Fitting a nanobody to a barstar-domain protein from Variovorax

How can a binder grip a largely helical surface where acidic side chains lie beside aromatic rings? Carboxylates need polar partners to replace the water they lose, while rings favor close nonpolar contact. This is the problem posed by our target, a barstar (barnase inhibitor) domain-containing protein from an unclassified Variovorax. Every structure and binding outcome here is a computational prediction, not a measurement.

The target sequence, which may be one domain of the protein: MVWDAFSDSLWSGIHELSSEEVLIVWHGYPDLKAGDPECFKRVREILNEIAQTLSNPAYGAGKKVHLLVALVEPA

The starting nanobody: EVQLVESGGGLVQPGGSLRLSCVGSGRSFSRAFVGWYRQAPGQEPEFLARIHRVSSTIYADSVKGRFTISRDLAKSTVYLQMDYLKPEDTAVYYCNALIVGYPTEAWGQGTQVTVSS

Predicted structure:
Amino acid sequence: MVWDAFSDSLWSGIHELSSEEVLIVWHGYPDLKAGDPECFKRVREILNEIAQTLSNPAYGAGKKVHLLVALVEPA
Amino acid sequence: EVQLVESGGGLVQPGGSLRLSCVGSGRSFSRAFVGWYRQAPGQEPEFLARIHRVSSTIYADSVKGRFTISRDLAKSTVYLQMDYLKPEDTAVYYCNALIVGYPTEAWGQGTQVTVSS
Repeated sequence: MVWDAFSDSLWSGIHELSSEEVLIVWHGYPDLKAGDPECFKRVREILNEIAQTLSNPAYGAGKKVHLLVALVEPA
Repeated sequence: EVQLVESGGGLVQPGGSLRLSCVGSGRSFSRAFVGWYRQAPGQEPEFLARIHRVSSTIYADSVKGRFTISRDLAKSTVYLQMDYLKPEDTAVYYCNALIVGYPTEAWGQGTQVTVSS
């Protein structure tokens, strides 16, 4: 339930943007992956699902958004 | 597989209210994104509203402020509350379900709503 609420809220926030293309840059992901791998897995799955449903206009009332997530290690 | 049954349609006077129900069966219904559409004779289907798995909603501009979509997970039911009904709301109303990972939408049989004096 908490993860579903997080997913729905993030989906809605992205869908409400005026842009049809959105990039999320995830800095620092290796710390989460190492420290809490189950949380990292769950967030990655949610982001992938959001990208799929945002790109399908059936979910978004005719609007689609291309979401790309870039995982970036700290320099 | 998800099966959907709409109910609650009928004849109502202009300005009246009606609540439609979409009862889903199957274990995947709780994860479905559920929407309402309507189709009047000779017209293309029109999207009305969609509710996500918890509470996030999308409404078509034509019904914002008059229609409210809601969900009761314990009853496997999605509702469409329709207020301030007008004759142009007359149509067959359908619910549908989208489930991530499934290629086909599930649709109900439809329920007739008629708004007339």

Numbering runs sequentially along each chain and follows no antibody scheme. At the outset, the binder's CDR2 loop lies along the target helix bearing Asp4, Asp8, Trp11 and Ser12, while side chains from all three CDRs gather around the target's Tyr59. Each mutant is made from the working design, the best binder so far, and compared with it.

1. Would mutating Val54 to Ala, in CDR2, make the binder hold the target less well? No, it is predicted to bind better. Valine rests against the target's Asp4 and Ala5, with its backbone hydrogen-bonded to Asp8. Alanine keeps all this and also nestles against Asp8, while the binder's Ser55 gains a backbone hydrogen bond to that aspartate. The smaller side chain probably lets the loop settle closer to the helix. This mutant becomes the working design.

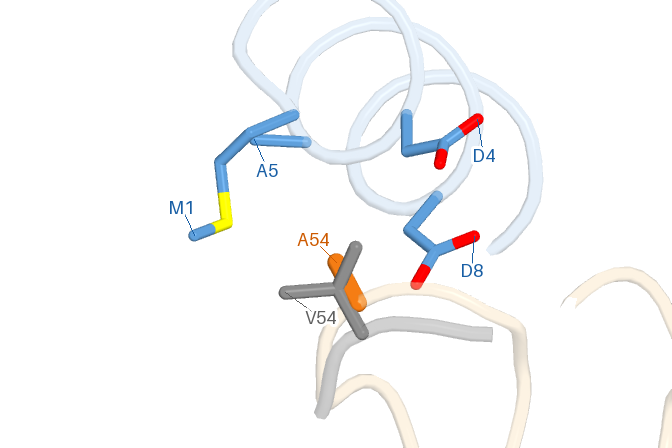
Val54 to Ala beside the target's Asp4, Ala5 and Asp8, with the old side chain gray, the new one orange and target residues blue. The close-ups each come from a single predicted structure, whose polar contacts are dashed; the description keeps to bonds found in a majority of the models.

2. Is binding gained or reduced with Phe33 to His in CDR1, plus Ile99 to Leu and Glu105 to Ile in CDR3? It is greatly reduced in the prediction, and no reliable pose emerges. Phe33 lies against the target's Tyr59, whereas Ile99 and Glu105 only graze the target's Tyr59 and Ala58, respectively. A smaller, more polar ring may suit the tyrosine poorly, though any of the mutations could be responsible.

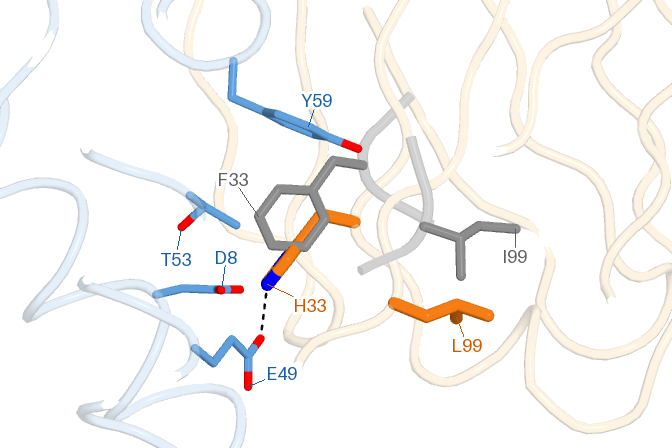
Phe33 to His and Ile99 to Leu, with the target's Asp8, Glu49, Thr53 and Tyr59.

3. What does Ser55 to Thr, in CDR2, do to binding? It impairs predicted binding and leaves the pose uncertain. Ser55 bonds to the target's Asp8 through its backbone, which threonine could in principle do too. Perhaps the branched side chain disturbs the loop shape that this bond requires.

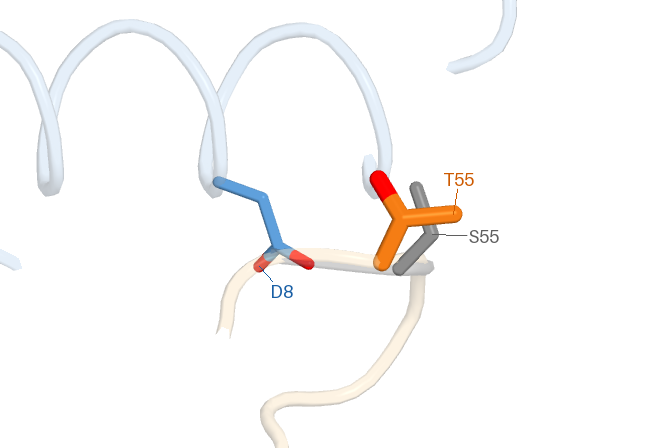
Ser55 to Thr beside the target's Asp8.

4. Does Ala54 to Val, together with Val100 to Pro in CDR3, raise, lower or preserve binding? It roughly preserves computed binding, so the working design stays. Valine at 54 keeps the backbone bond to the target's Asp8 but loses touch with Ala5. Proline retains Val100's contacts with the target's Glu49 and Tyr59 and adds Thr53. Since valine at 54 was previously the poorer choice, proline may be offsetting a cost.

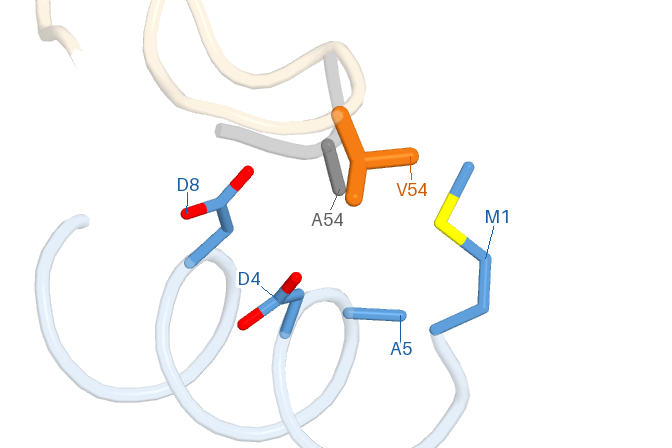
Ala54 to Val near the target's Asp4, Ala5 and Asp8.

5. Do Leu98 to Ile and Ile99 to Lys, both in CDR3, disrupt association with the target? Yes, modelled association suffers severely, and the binder cannot be placed with confidence. Leu98 sits against the target's Ala58 and Tyr59, and Ile99 just brushes that tyrosine. Moving the branch point at 98 could spoil the fit, or a charge at 99 could be unwelcome, and this mutant cannot separate the two.

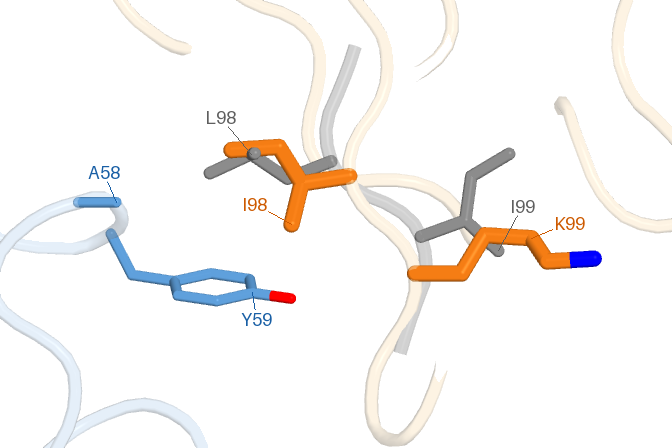
Leu98 to Ile and Ile99 to Lys near the target's Ala58 and Tyr59.

6. Following Phe33 to Leu, Arg53 to Thr and Ser56 to Pro, how does the binder compare with the working design? It is expected to bind far worse, with no dependable pose. Position 33 gives up its ring beside the target's Tyr59. In CDR2, threonine cannot reproduce Arg53's salt bridge to the target's Glu49, and proline lacks the hydroxyl with which Ser56 bonds to the target's Ser12 and the backbone of Asp8. Each loss is a plausible cause.

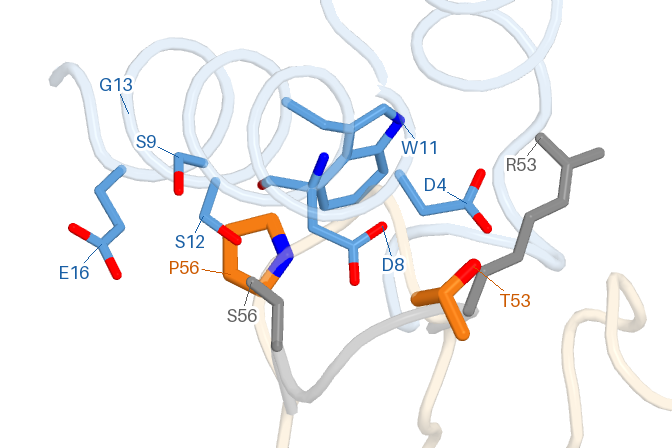
Arg53 to Thr and Ser56 to Pro, laid onto the earlier design's pose, near the target's Asp4, Asp8, Trp11 and Ser12.

7. Would the Thr104 to Ser mutant bind less well than the working design? No, it is predicted to bind about as well, and it is not carried forward. Neither residue at this CDR3 position makes lasting contact with the target, so removing a methyl group probably changes little at the interface.

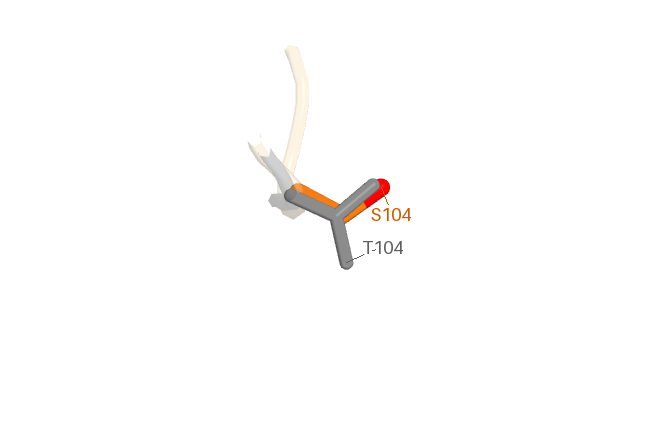
Thr104 to Ser, with no target residue close enough to draw.

8. Is binding gained or reduced with Arg50 to Lys, Arg53 to Gly and Ile58 to Val, all in CDR2? Computed binding is sharply reduced, and the pose is unresolved. Arg50 hydrogen-bonds to the backbone of the target's Ala58 and leans on Tyr59, and lysine keeps its charge but not its reach or flat tip. Glycine removes the salt bridge to the target's Glu49, while valine shortens a side chain touching the target's Trp11 and Gly60. The blame cannot be divided among them.

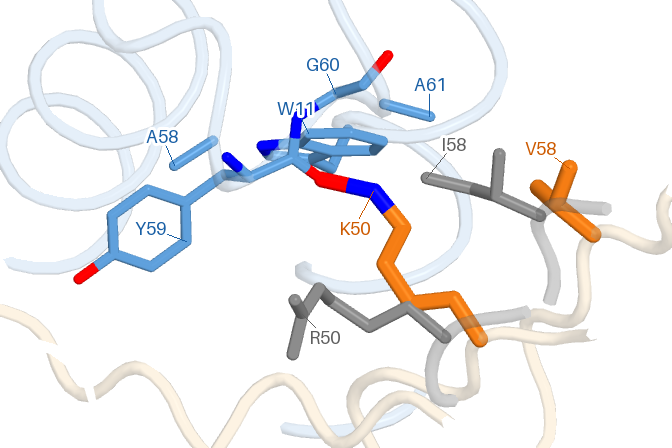
Arg50 to Lys and Ile58 to Val, with the target's Trp11, Ala58, Tyr59, Gly60 and Ala61.

9. What does Ile99 to Thr do to binding? It leaves predicted binding essentially unchanged, and the working design stands. Both side chains merely skim the target's Tyr59, which suggests that the interface does not depend on a large hydrophobic group here.

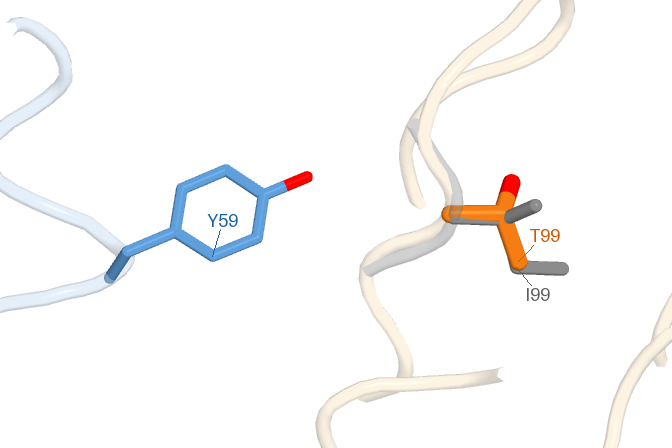
Ile99 to Thr near the target's Tyr59.

10. Does Leu98 to Trp raise, lower or preserve binding? It lowers modelled binding steeply, leaving no trustworthy pose. Leucine fits against the target's Ala58 and Tyr59, where a rigid indole is probably too bulky. Because this mutation comes alone, it shows that position 98 is sensitive and that extra hydrophobic surface need not help.

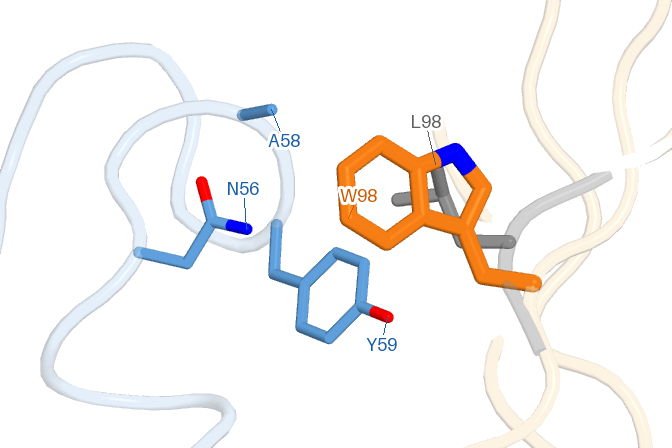
Leu98 to Trp beside the target's Asn56, Ala58 and Tyr59.

11. Do Ser56 to Phe, Ile99 to Thr and Val100 to Ala disrupt association? No, they are predicted to promote it, and all three enter the working design. Phe56 gives up serine's side-chain hydrogen bonds but spreads over the target's Asp8, Trp11 and Ser12, with its backbone bonded to Asp8. Ala100 keeps the target's Glu49 and lets go of Tyr59. The binder's His52 trades contact with Asp8 for a hydrogen bond to the backbone of the target's Tyr59, and the binder's Ile58 leaves Trp11. Thr99 was neutral alone. Covering the tryptophan with a ring is an appealing explanation, but Ala100 may share the credit.

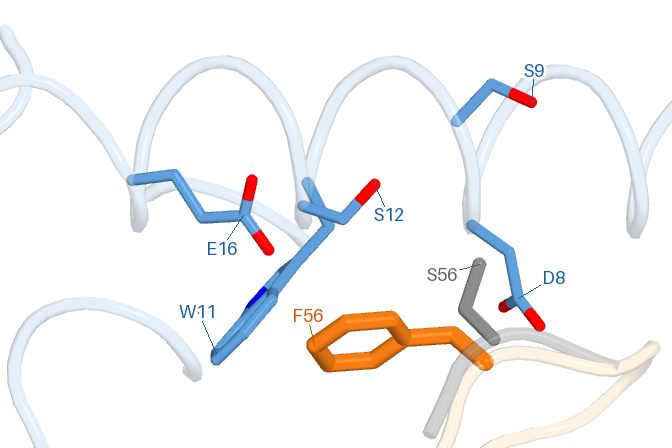
Ser56 to Phe beside the target's Asp8, Trp11 and Ser12.

12. Following Gly101 to Arg and Pro103 to Asp, both in CDR3, how does the binder compare? It is expected to bind better, and both mutations are kept. Gly101's backbone hydrogen bond to the target's Gln52 disappears, and the binder's Ala100 makes one instead. Arg101 finds no steady partner on the target, while Asp103, unlike the proline, lightly touches the target's Gln52 and Asn56. Moving a glycine and a proline out may reshape the loop, but the contacts do not clearly explain the gain.

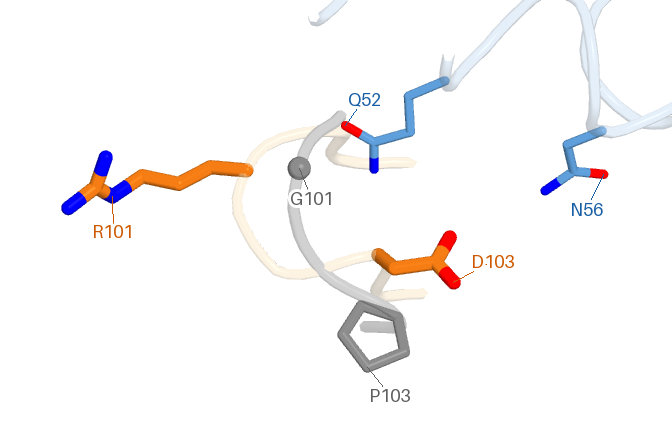
Pro103 to Asp and Gly101 to Arg, with the target's Gln52 and Asn56.

13. Would a mutant with Tyr102 to Thr and Thr104 to Ser bind less well? No, its computed binding is better, and it becomes the working design. Neither CDR3 position holds a steady target contact before or after, so contacts offer no explanation. Ser104 was neutral in an earlier design, which hints at position 102, although that mutation is not tested alone.

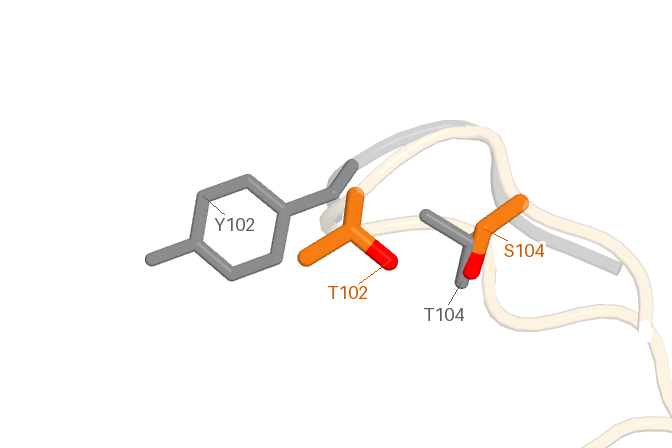
Tyr102 to Thr and Thr104 to Ser, with no target residue near enough to show.

14. Is binding gained or reduced with Arg50 to Leu and Ile58 to Met? It is predicted to be much reduced. Leucine still meets the target's Tyr59 but cannot hydrogen-bond to the backbone of Ala58. Methionine keeps isoleucine's contacts with the target's Gly60 and Ala61 and extends to His15. Elsewhere, the binder's Ala100 reaches the target's Tyr59, while Arg53 loses its backbone bond to the target's Asp8. The added nonpolar contact apparently fails to repay the lost hydrogen bonds, though neither mutation is isolated.

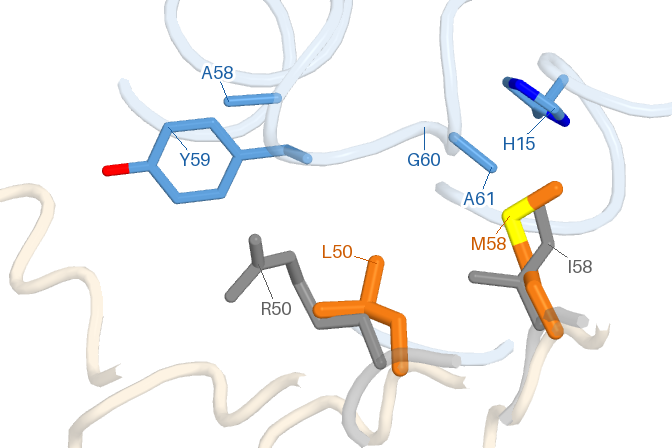
Ile58 to Met and Arg50 to Leu, with the target's His15, Ala58, Tyr59, Gly60 and Ala61.

15. What do Ile58 to Val, Leu98 to Met and Asp103 to Gly do to binding? They badly impair it in the model. Val58 and Met98 touch the same target residues as their predecessors, and Gly103 drops a faint contact with the target's Gln52. Other positions lose more: the binder's Arg53 and Ala100 give up their backbone bonds to the target's Asp8 and Gln52, respectively, and Ala54 parts from the target's Ala5. Modest changes together seem to shift how both loops sit.

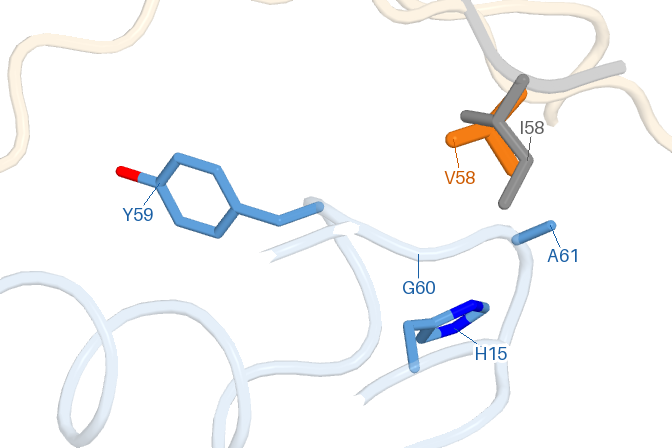
Ile58 to Val near the target's His15, Tyr59, Gly60 and Ala61.

16. Do Ala54 to Val, Phe56 to Ser and Ala100 to Pro raise, lower or preserve binding? They lower predicted binding greatly. Val54 loses close contact with the target's Ala5 and Asp8, though its backbone bond survives. Ser56 recovers its side-chain hydrogen bonds but leaves the target's Trp11, and the binder's His52 returns to the target's Asp8, losing its bond to the Tyr59 backbone. Pro100 adds contacts with the target's Thr53 and Tyr59. Proline was tolerated alongside Val54 earlier, so suspicion falls on losing Phe56, without proof.

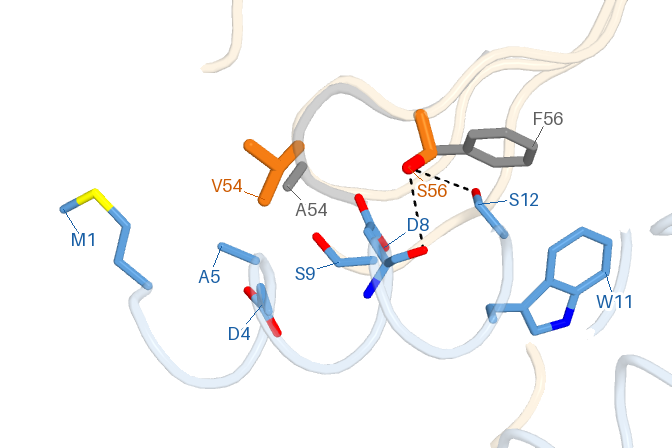
Phe56 to Ser and Ala54 to Val near the target's Asp4, Ala5, Asp8, Trp11 and Ser12.

The best design overall is mutant 13, which carries Ala54, Phe56, Thr99, Ala100, Arg101, Thr102, Asp103 and Ser104. It is predicted to bind far better than the starting nanobody, and its interface is modelled with confidence.

Its sequence: EVQLVESGGGLVQPGGSLRLSCVGSGRSFSRAFVGWYRQAPGQEPEFLARIHRASFTIYADSVKGRFTISRDLAKSTVYLQMDYLKPEDTAVYYCNALTARTDSEAWGQGTQVTVSS

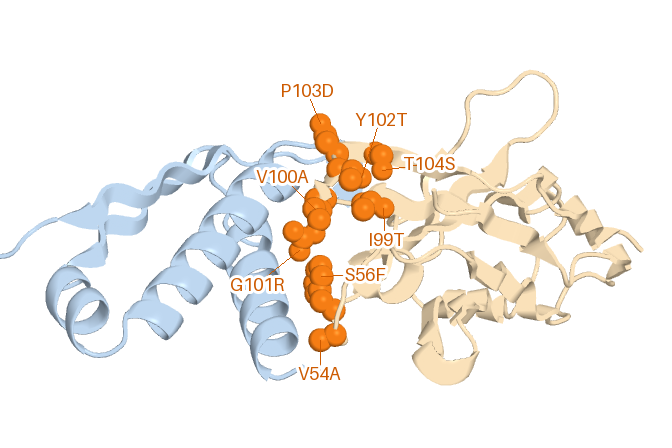
The final complex, with the target pale blue, the binder pale orange and side chains that differ from the start shown as orange spheres.

What, then, does this target want? Along its acidic helix, the predictions favor a close-fitting CDR2 whose backbone at positions 53 to 56 hydrogen-bonds to the target's Asp8. That goes with a small alanine at 54, serine at 55 and, less certainly, an aromatic ring at 56 joining the binder's His52 against the target's Trp11. The binder's Arg31 and Arg53 supply salt bridges to the target's Asp4 and Glu49, respectively.

Around the target's Tyr59, the predictions favor keeping the binder's Phe33, Leu98 and Arg50, the last also bonding to the backbone of the target's Ala58. The binder's nonpolar Ile58 and framework Phe47 cover the target's Gly60 and Ala61 loop, and Ala100 sits by the target's Glu49 with its backbone bonded to Gln52. Positions 99 and 104 tolerate small polar residues, and the stretch from 101 to 104 can improve predicted binding with little direct contact.

The clearest things to avoid are branched side chains at 54 and 55 and tryptophan at 98. Every mutant replacing the binder's Phe33, Arg50, Arg53 or Ile58 also fares far worse in the predictions, but always with other mutations present, so their individual importance remains an inference.